# Designing a nanobody against actin-related protein 2/3 complex subunit 5

The target is actin-related protein 2/3 complex subunit 5.

Target sequence: PSLSPYRQGSSREPAPGPVEARGDMLRAFHAALRNSPVNTKNQAVKERAQGVVLKVLTNFKSSEIEQAVQSLDRNGVDLLMKYIYKGFEKPTENSSAVLLQWHEKALAVGGLGSIIRVLTARKTV

Starting nanobody, numbered sequentially along the chain: QLQLVESGGGLVQAGGSMRLSCAASRNIARWLVGWHRQAPGKQRELVAKIISLATIYADSVKGRFTISRDNTKNTVYLQMNSLKVEDTAVYYCAAYSASESGPYWGQGTQVTVSS

Computed backbone of the complex, before any changes:
């Protein structure tokens, strides 16, 4: 599995328009979540991963967020929600608006149960 | 367009308690609502926020302050216990939604903690 959420295919010829760009973004999004460092206590590793995830989230257009969330299984939605709540704890300039958009779509898919699981989880991001 | 009105501030002795209210002009049940504060000469800082079932607090107020909401009254509260002189500030309510430009801010309420 990829250890870099920013691995991108850069080819000028394959496909016109935004479909190809969304595919690369979806792959980066899934990779960032799949390799999250939930089993370590190393805070520097966790903070780097948080930064990578937040950067990926901010690169999506608002119209693309629902599709991205719907592409996740339950574990993915729960992990995304963990990153969203961690981002609310230490907001950067204007990150709250982006995180709220993701929160709305993640809640629609995962329900209130996803929030409860984040708040009671032993393994954190 | 959302109006937020803070109330409940005033003068209180160190060690005392005070409850602030943030009344919203319409339904904010699904909004991110937070309390921020700004002491003279300092930058505005987050104190507490609430979204859905979760609450988040600045380290400096954990265990002493509690944020809560009453959605039937469109109101968010900040219960402040064990107040310290360094809690002296203008306290602002802010509300954020996914669908509207924001944040919306209230005009603030002064809290003064005397020793």
């Amino acid at each position: 599995p990829s250890l870099s959420p920013y691995r991108q295919g850069s080819s000028r010829e394959p496909a016109p328009g935004p479909v190809e760009a969304r595919g690369d973004m979806l792959r980066a999004f899934h990779a960032a979540l799949r390799n999250s460092p939930v089993n370590t206590k190393n805070q520097a590793v966790k903070e780097r991963a948080q930064g990578v995830v937040l950067k990926v989230l901010t690169n999506f257009k608002s119209s693309e967020i629902e599709q991205a969330v719907q592409s996740l299984d339950r574990n993915g939605v729960d992990l995304l929600m963990k990153y969203i709540y961690k981002g609310f704890e230490k907001p950067t300039e204007n990150s709250s608006a982006v995180l709220l958009q993701w929160h709305e779509k993640a809640l629609a898919v995962g329900g209130l149960g996803s929030i409860i699981r984040v708040l009671t989880a032993r393994k954190t991001v | 367009q959302l109006q937020l009105v803070e109330s409940g501030g005033g003068l209180v002795q160190a060690g005392g308690s005070m409850r602030l209210s943030c009344a919203a002009s319409r339904n904010i049940a699904r909004w991110l609502v937070g309390w921020h504060r700004q002491a003279p000469g300092k930058q505005r800082e987050l104190v507490a926020k609430i979204i859905s079932l979760a609450t988040i607090y600045a380290d400096s107020v954990k265990g002493r302050f509690t944020i809560s909401r009453d959605n039937t009254k469109n109101t968010v509260y900040l219960q402040m216990n064990s107040l310290k002189v360094e809690d002296t500030a203008v306290y602002y309510c802010a509300a954020y939604s996914a669908s509207e430009s924001g944040p919306y801010w209230g005009q603030g309420t002064q809290v003064t903690v005397s020793s």

All structures here are computer models of the target and binder together, and all binding outcomes are predicted from them rather than measured.

## CDR2 and CDR3 around target Phe88 and Leu100

Round 1 makes the substitution Ile51Glu in the nanobody's CDR2, and the result is a poorer predicted binder than the starting design. Ile51 lies against the rings of target Tyr85, Phe88 and His103, whereas the glutamate variant cannot be placed on the target with confidence. The likely cost is burying a carboxylate among aromatic side chains, where it would shed water with little in return.

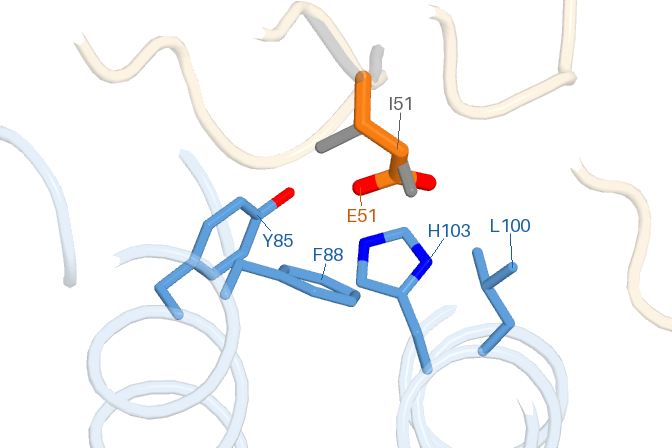
Ile51Glu is laid onto the earlier design's pose, with the old side chain in gray, the new one in orange, and target Tyr85, Phe88, Leu100 and His103 in blue. Each close-up shows one of several predicted models, with close polar atoms joined by dashes; some don't hold up in repeat predictions, and the text doesn't count them.

In round 2, Ala98Trp in CDR3 is predicted to diminish binding. The alanine sits close against target Leu100, Gln101 and Glu104, and with tryptophan there is no reliable pose. A space that suits a methyl group may simply be too shallow for an indole ring.

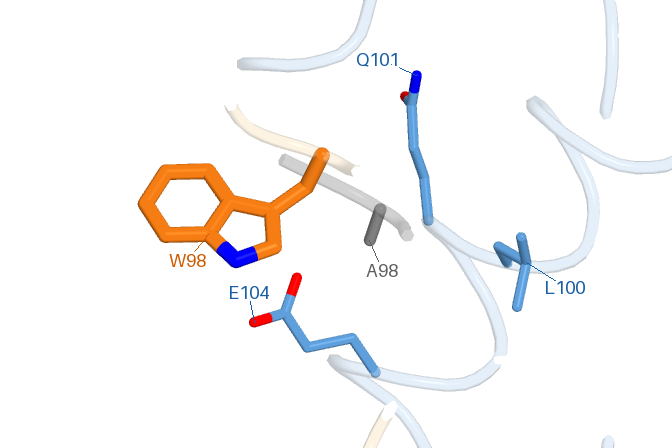
Ala98Trp is overlaid on the earlier design's pose beside target Leu100, Gln101 and Glu104.

Round 3 tries Ser97Trp, one residue earlier in the loop, and predicted binding is weaker. The serine only grazes target Leu100, and enlarging it leaves the complex without a well-defined arrangement. Since little direct contact is at stake, the trouble could be crowding or a change in the shape of CDR3.

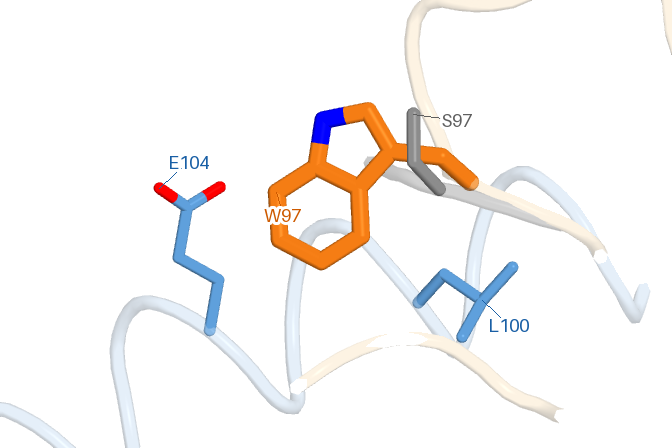
Ser97Trp is shown with target Leu100 and Glu104.

Round 4 combines Ile51Phe and Ala98Ser, giving a poorer predicted binder, so the starting design stays in place. No dependable model shows what becomes of the contacts of Ile51 around target Phe88 or of Ala98 around target Leu100. Phenylalanine may be too bulky, or serine too polar, but the pair does not tell us which substitution matters.

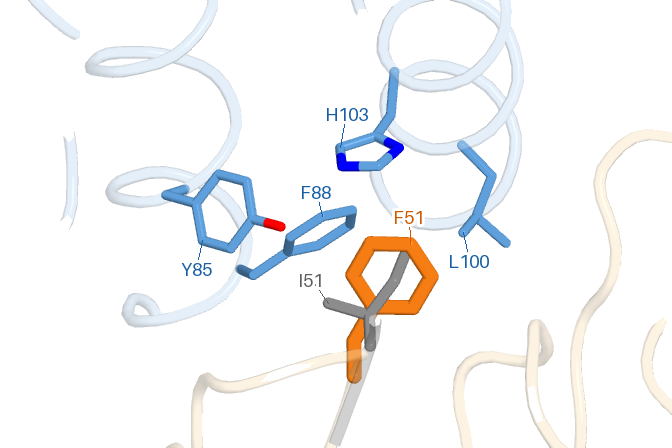
Ile51Phe appears among target Tyr85, Phe88, Leu100 and His103.

## CDR2 and its neighboring loops, from target Glu89 to Ile116

Ser52Val, the CDR2 substitution of round 5, is predicted to boost binding. Serine only brushes target Tyr85, Leu112 and Ile115, while valine settles against Ile115. A branched hydrocarbon plausibly suits this nonpolar patch better than a small hydroxyl group does. Although binder Tyr96 loses its contact with target Leu100, this variant becomes the best design so far.

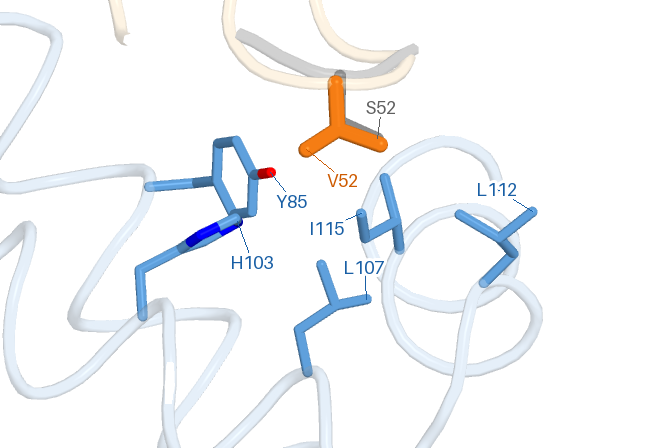
Ser52Val is shown with target Tyr85, His103, Leu107, Leu112 and Ile115.

Round 6 introduces Ile56Gly, and predicted binding is far weaker. Ile56, also in CDR2, rests on target Phe88 and Glu89, and without its side chain the nanobody's placement becomes uncertain. Glycine removes the hydrocarbon covering this surface and frees the backbone, and either effect could contribute.

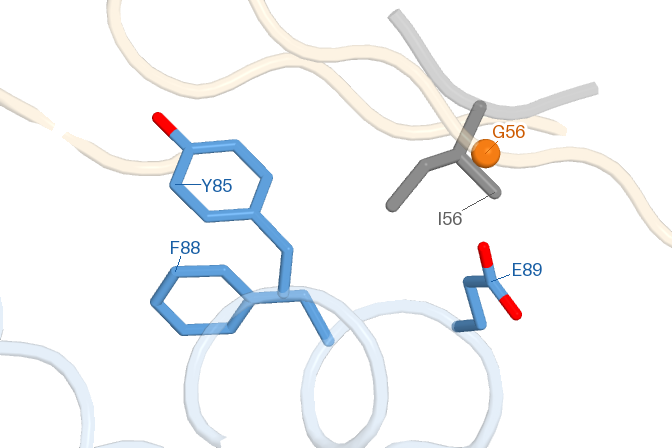
Ile56Gly is seen next to target Tyr85, Phe88 and Glu89.

With Leu53Gly in round 7, the nanobody is a much poorer predicted binder. The leucine reaches from CDR2 to Ile115 and Ile116 on a target helix, and the glycine variant finds no convincing pose. Leucine against isoleucine is a typical way to hide nonpolar surface from water, and the interface appears to depend on it here.

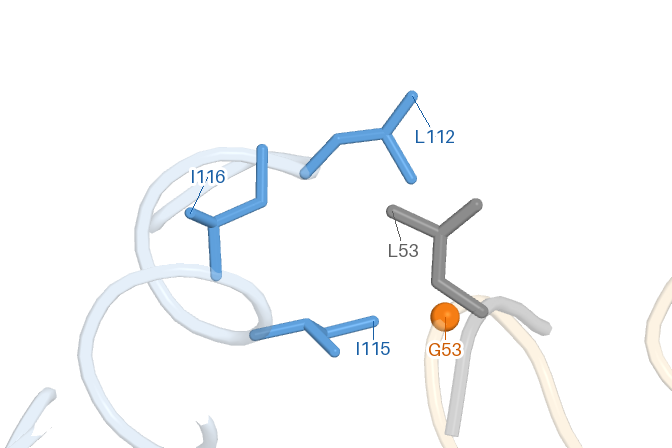
Leu53Gly is superimposed on the earlier design's pose near target Leu112, Ile115 and Ile116.

Round 8 pairs Arg30Lys in CDR1 with Val52Tyr, and predicted binding is stronger. Arg30 leans on target Leu107, whereas lysine makes no lasting contact. Tyr52 keeps valine's contact with target Ile115 and extends to His103 and Leu107. Elsewhere, binder Tyr96 meets target Ser96, the backbone of binder Ala98 gains a hydrogen bond to target Gln101, and binder Ile51 loses target His103. The broader reach of the aromatic ring is a tempting explanation, but neither substitution is isolated here. Both are carried forward.

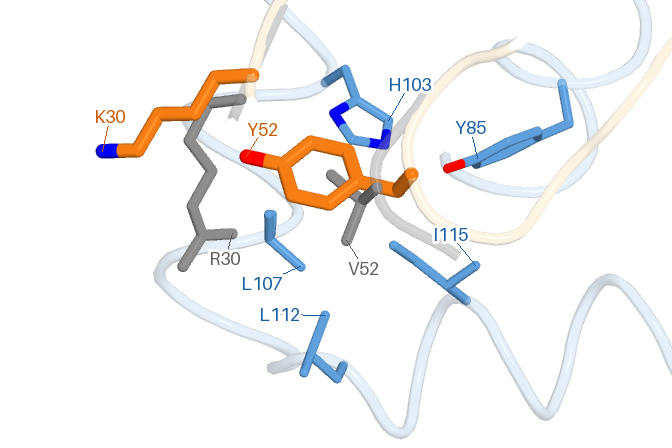
Val52Tyr and Arg30Lys are shown with target Tyr85, His103, Leu107, Leu112 and Ile115.

In round 9, Ile56Asn together with Ala98Lys is predicted to diminish binding sharply. Beforehand, Ile56 covers target Phe88 and Glu89, and Ala98 fits against target Leu100 and Gln101, with its backbone bonded to the latter. Afterward there is no trustworthy pose. An amide may be a poor partner for the phenylalanine ring, and lysine may not fit where alanine does, but their effects cannot be separated.

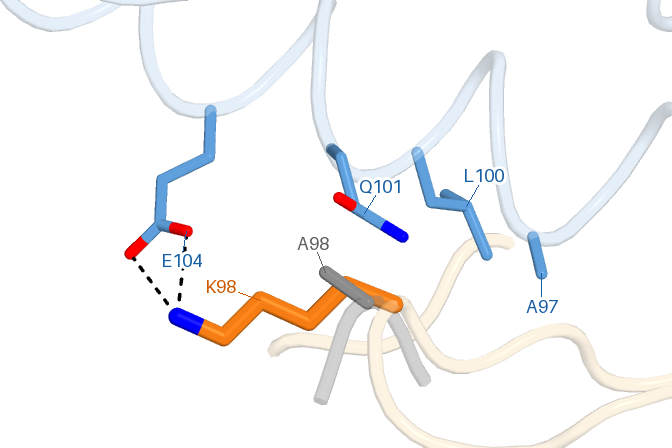
Ala98Lys is drawn beside target Ala97, Leu100, Gln101 and Glu104.

Round 10 makes Tyr52Asp and Leu53Phe, yielding a far poorer predicted binder. Asp52 forms a hydrogen bond with target His103 and still touches Ile115, but the tyrosine's packing against His103 and Leu107 is gone. Phe53 contacts target Leu112 and Ile115, where leucine contacts Ile115 and Ile116. The penalty could come from a charge beside a nonpolar patch, an ill-fitting ring, or both, and the new hydrogen bond does not make up for it.

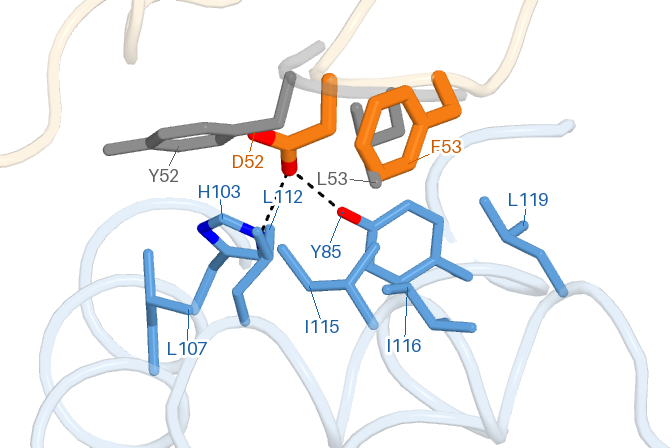
Tyr52Asp and Leu53Phe appear with target Tyr85, His103, Leu107, Leu112, Ile115, Ile116 and Leu119.

## The CDR3 edge near target Ser96 and the CDR2 face

Tyr96Glu in CDR3 gives a better predicted binder in round 11. The tyrosine lies against target Ser96, while glutamate only skims Ser96 and Leu100. Binder Ile51 regains target His103, and the hydrogen bond from the binder's Ala98 backbone to target Gln101 disappears. Glutamate gains no clear partner, so its own contacts do not explain the improvement, though it may let the nanobody seat itself a little differently. Glu96 joins the best design so far.

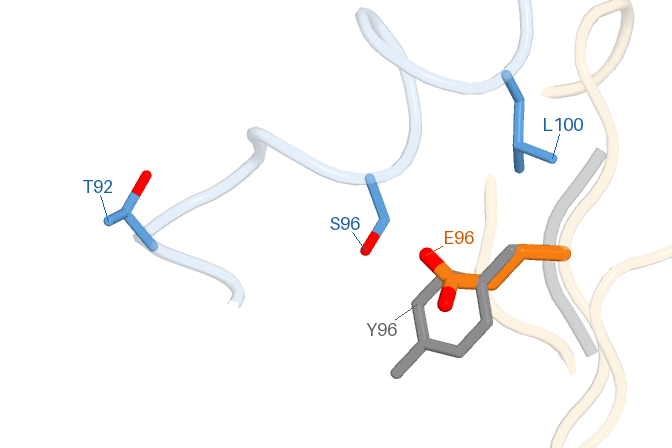
Tyr96Glu is shown near target Thr92, Ser96 and Leu100.

Round 12 combines Leu53Gly with the reversal Glu96Tyr, and predicted binding is much weaker. In the best design so far, Leu53 contacts target Ile115 and Leu119, and Glu96 sits lightly by target Ser96 and Leu100. The variant cannot be positioned reliably. Both substitutions go in directions that earlier rounds disfavor, so both may contribute.

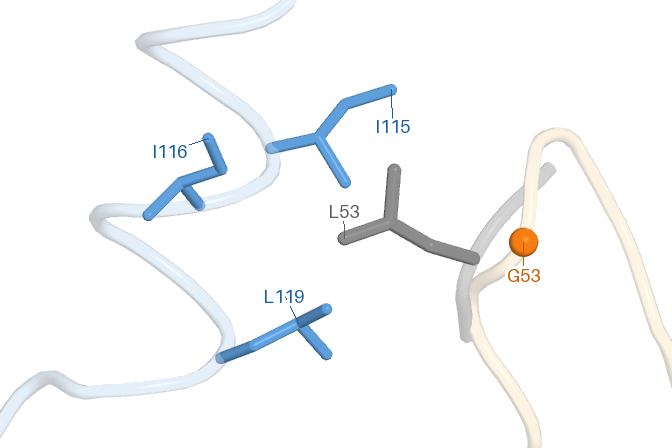
Leu53Gly is drawn with target Ile115, Ile116 and Leu119.

In round 13, Ile56Met is predicted to boost binding. Methionine preserves the contacts with target Phe88 and Glu89 and also reaches Tyr85. Its longer, unbranched side chain can follow an uneven surface, and its polarizable sulfur often sits well beside aromatic rings, which may account for the gain. Met56 is kept, alongside Lys30, Tyr52 and Glu96.

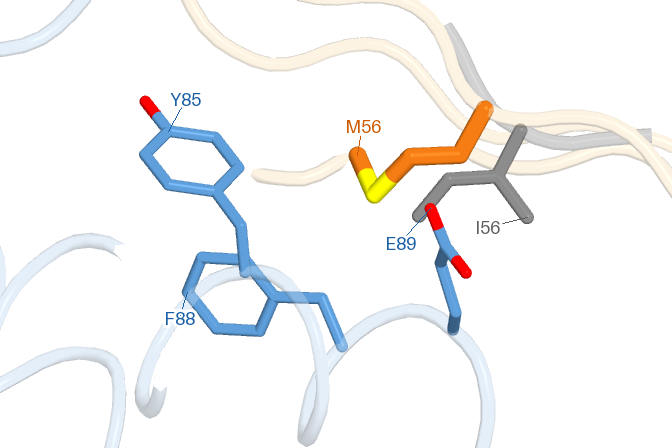
Ile56Met is seen beside target Tyr85, Phe88 and Glu89.

Round 14 tries Tyr52Val, and predicted binding is essentially unchanged. Valine holds on to target Ile115 but gives up His103 and Leu107. Binder Met56 also loses target Tyr85, and binder Ala98 trades target Gln101 for Glu104. The contact with target Ile115, shared by valine and tyrosine, may therefore be what matters most at this position, which cautions against crediting round 8 to the ring alone. The best design so far retains Tyr52.

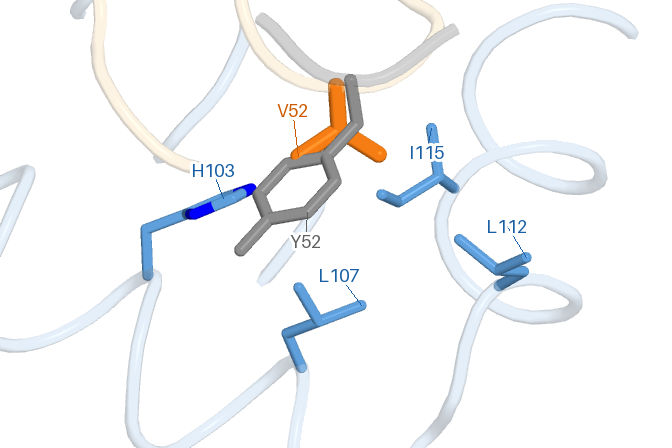
Tyr52Val is shown with target His103, Leu107, Leu112 and Ile115.

Tyr52Leu and Leu53Gly, made together in round 15, produce a much poorer predicted binder. Leu52 keeps target Ile115 while losing His103 and Leu107, and Gly53 has no stable contact to replace those with target Ile115 and Ile116. Because Leu52 behaves much like the tolerated valine, suspicion falls mainly on the glycine.

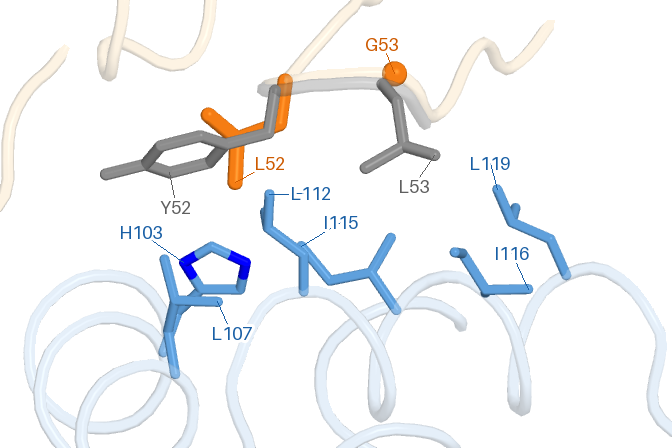
Tyr52Leu and Leu53Gly appear with target His103, Leu107, Leu112, Ile115, Ile116 and Leu119.

Round 16 makes Leu53Gly alone, and predicted binding is again far weaker. The contacts with target Ile115 and Ile116 give way to a glancing approach to Leu119. Losing this leucine is thus enough for a large penalty even with Tyr52 present, just as it is beside Val52 in round 7.

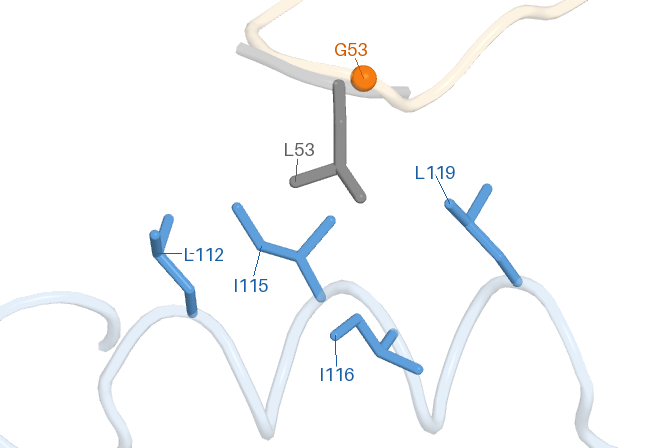
Leu53Gly is viewed alongside target Leu112, Ile115, Ile116 and Leu119.

In round 17, Glu96Tyr on its own is predicted to diminish binding greatly. Tyrosine rests on target So-called edge residue Ser96, replacing glutamate's faint contacts with Ser96 and Leu100. The backbone of binder Ala98 recovers its hydrogen bond to target Gln101, while binder Met56 loses target Tyr85. As in round 11, tyrosine goes with closer contact in CDR3 and a lost contact in CDR2. That suggests a trade-off between the loops, though these modest shifts do not explain the size of the penalty.

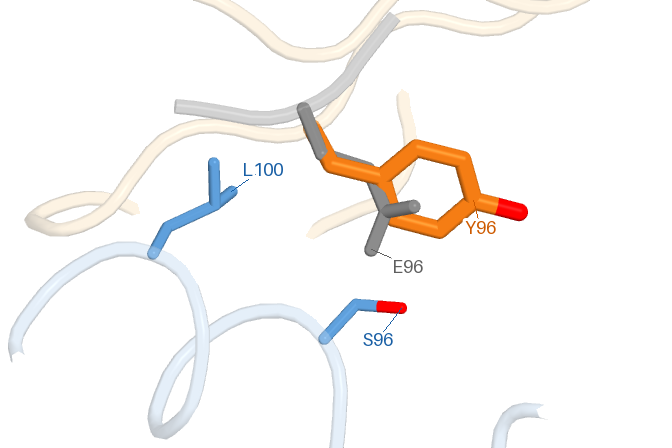
Glu96Tyr is shown next to target Ser96 and Leu100.

## The interface as a whole

The best design overall comes from round 13. It differs from the start by Arg30Lys, Ser52Tyr, Ile56Met and Tyr96Glu, and it is a far better predicted binder, with a confidently modeled interface.

Final sequence: QLQLVESGGGLVQAGGSMRLSCAASRNIAKWLVGWHRQAPGKQRELVAKIIYLATMYADSVKGRFTISRDNTKNTVYLQMNSLKVEDTAVYYCAAESASESGPYWGQGTQVTVSS

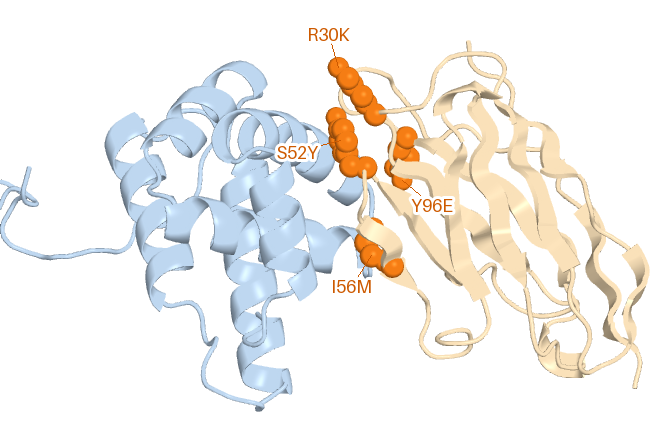
The whole final complex shows the target in pale blue and the binder in pale orange, with side chains that differ from the start as orange spheres.

The predictions favor a largely nonpolar CDR2 laid across the target's helices. Binder Ile51 and Met56 cover target Tyr85 and Phe88, Tyr52 and Leu53 meet the patch around target Ile115, and Ala54 touches target Tyr85 and Leu119. Binder Leu32 adds contacts with target Phe88 and Leu100, and binder Lys49 forms a hydrogen bond to the Phe88 backbone. Leu32, Lys49 and Ala54 are never varied, so their roles rest on the models alone.

Among the binder positions tested, the predictions favor leucine at 53, methionine at 56, isoleucine at 51, and either valine or tyrosine at 52. In CDR3 they favor keeping Ser97 and Ala98 small, and glutamate over tyrosine at 96. They argue against glycine at 53 or 56, a negative charge at 51, and tryptophan at 97 or 98. An extra hydrogen bond is no guarantee of stronger predicted binding, especially when it comes with a loss of packing in CDR2.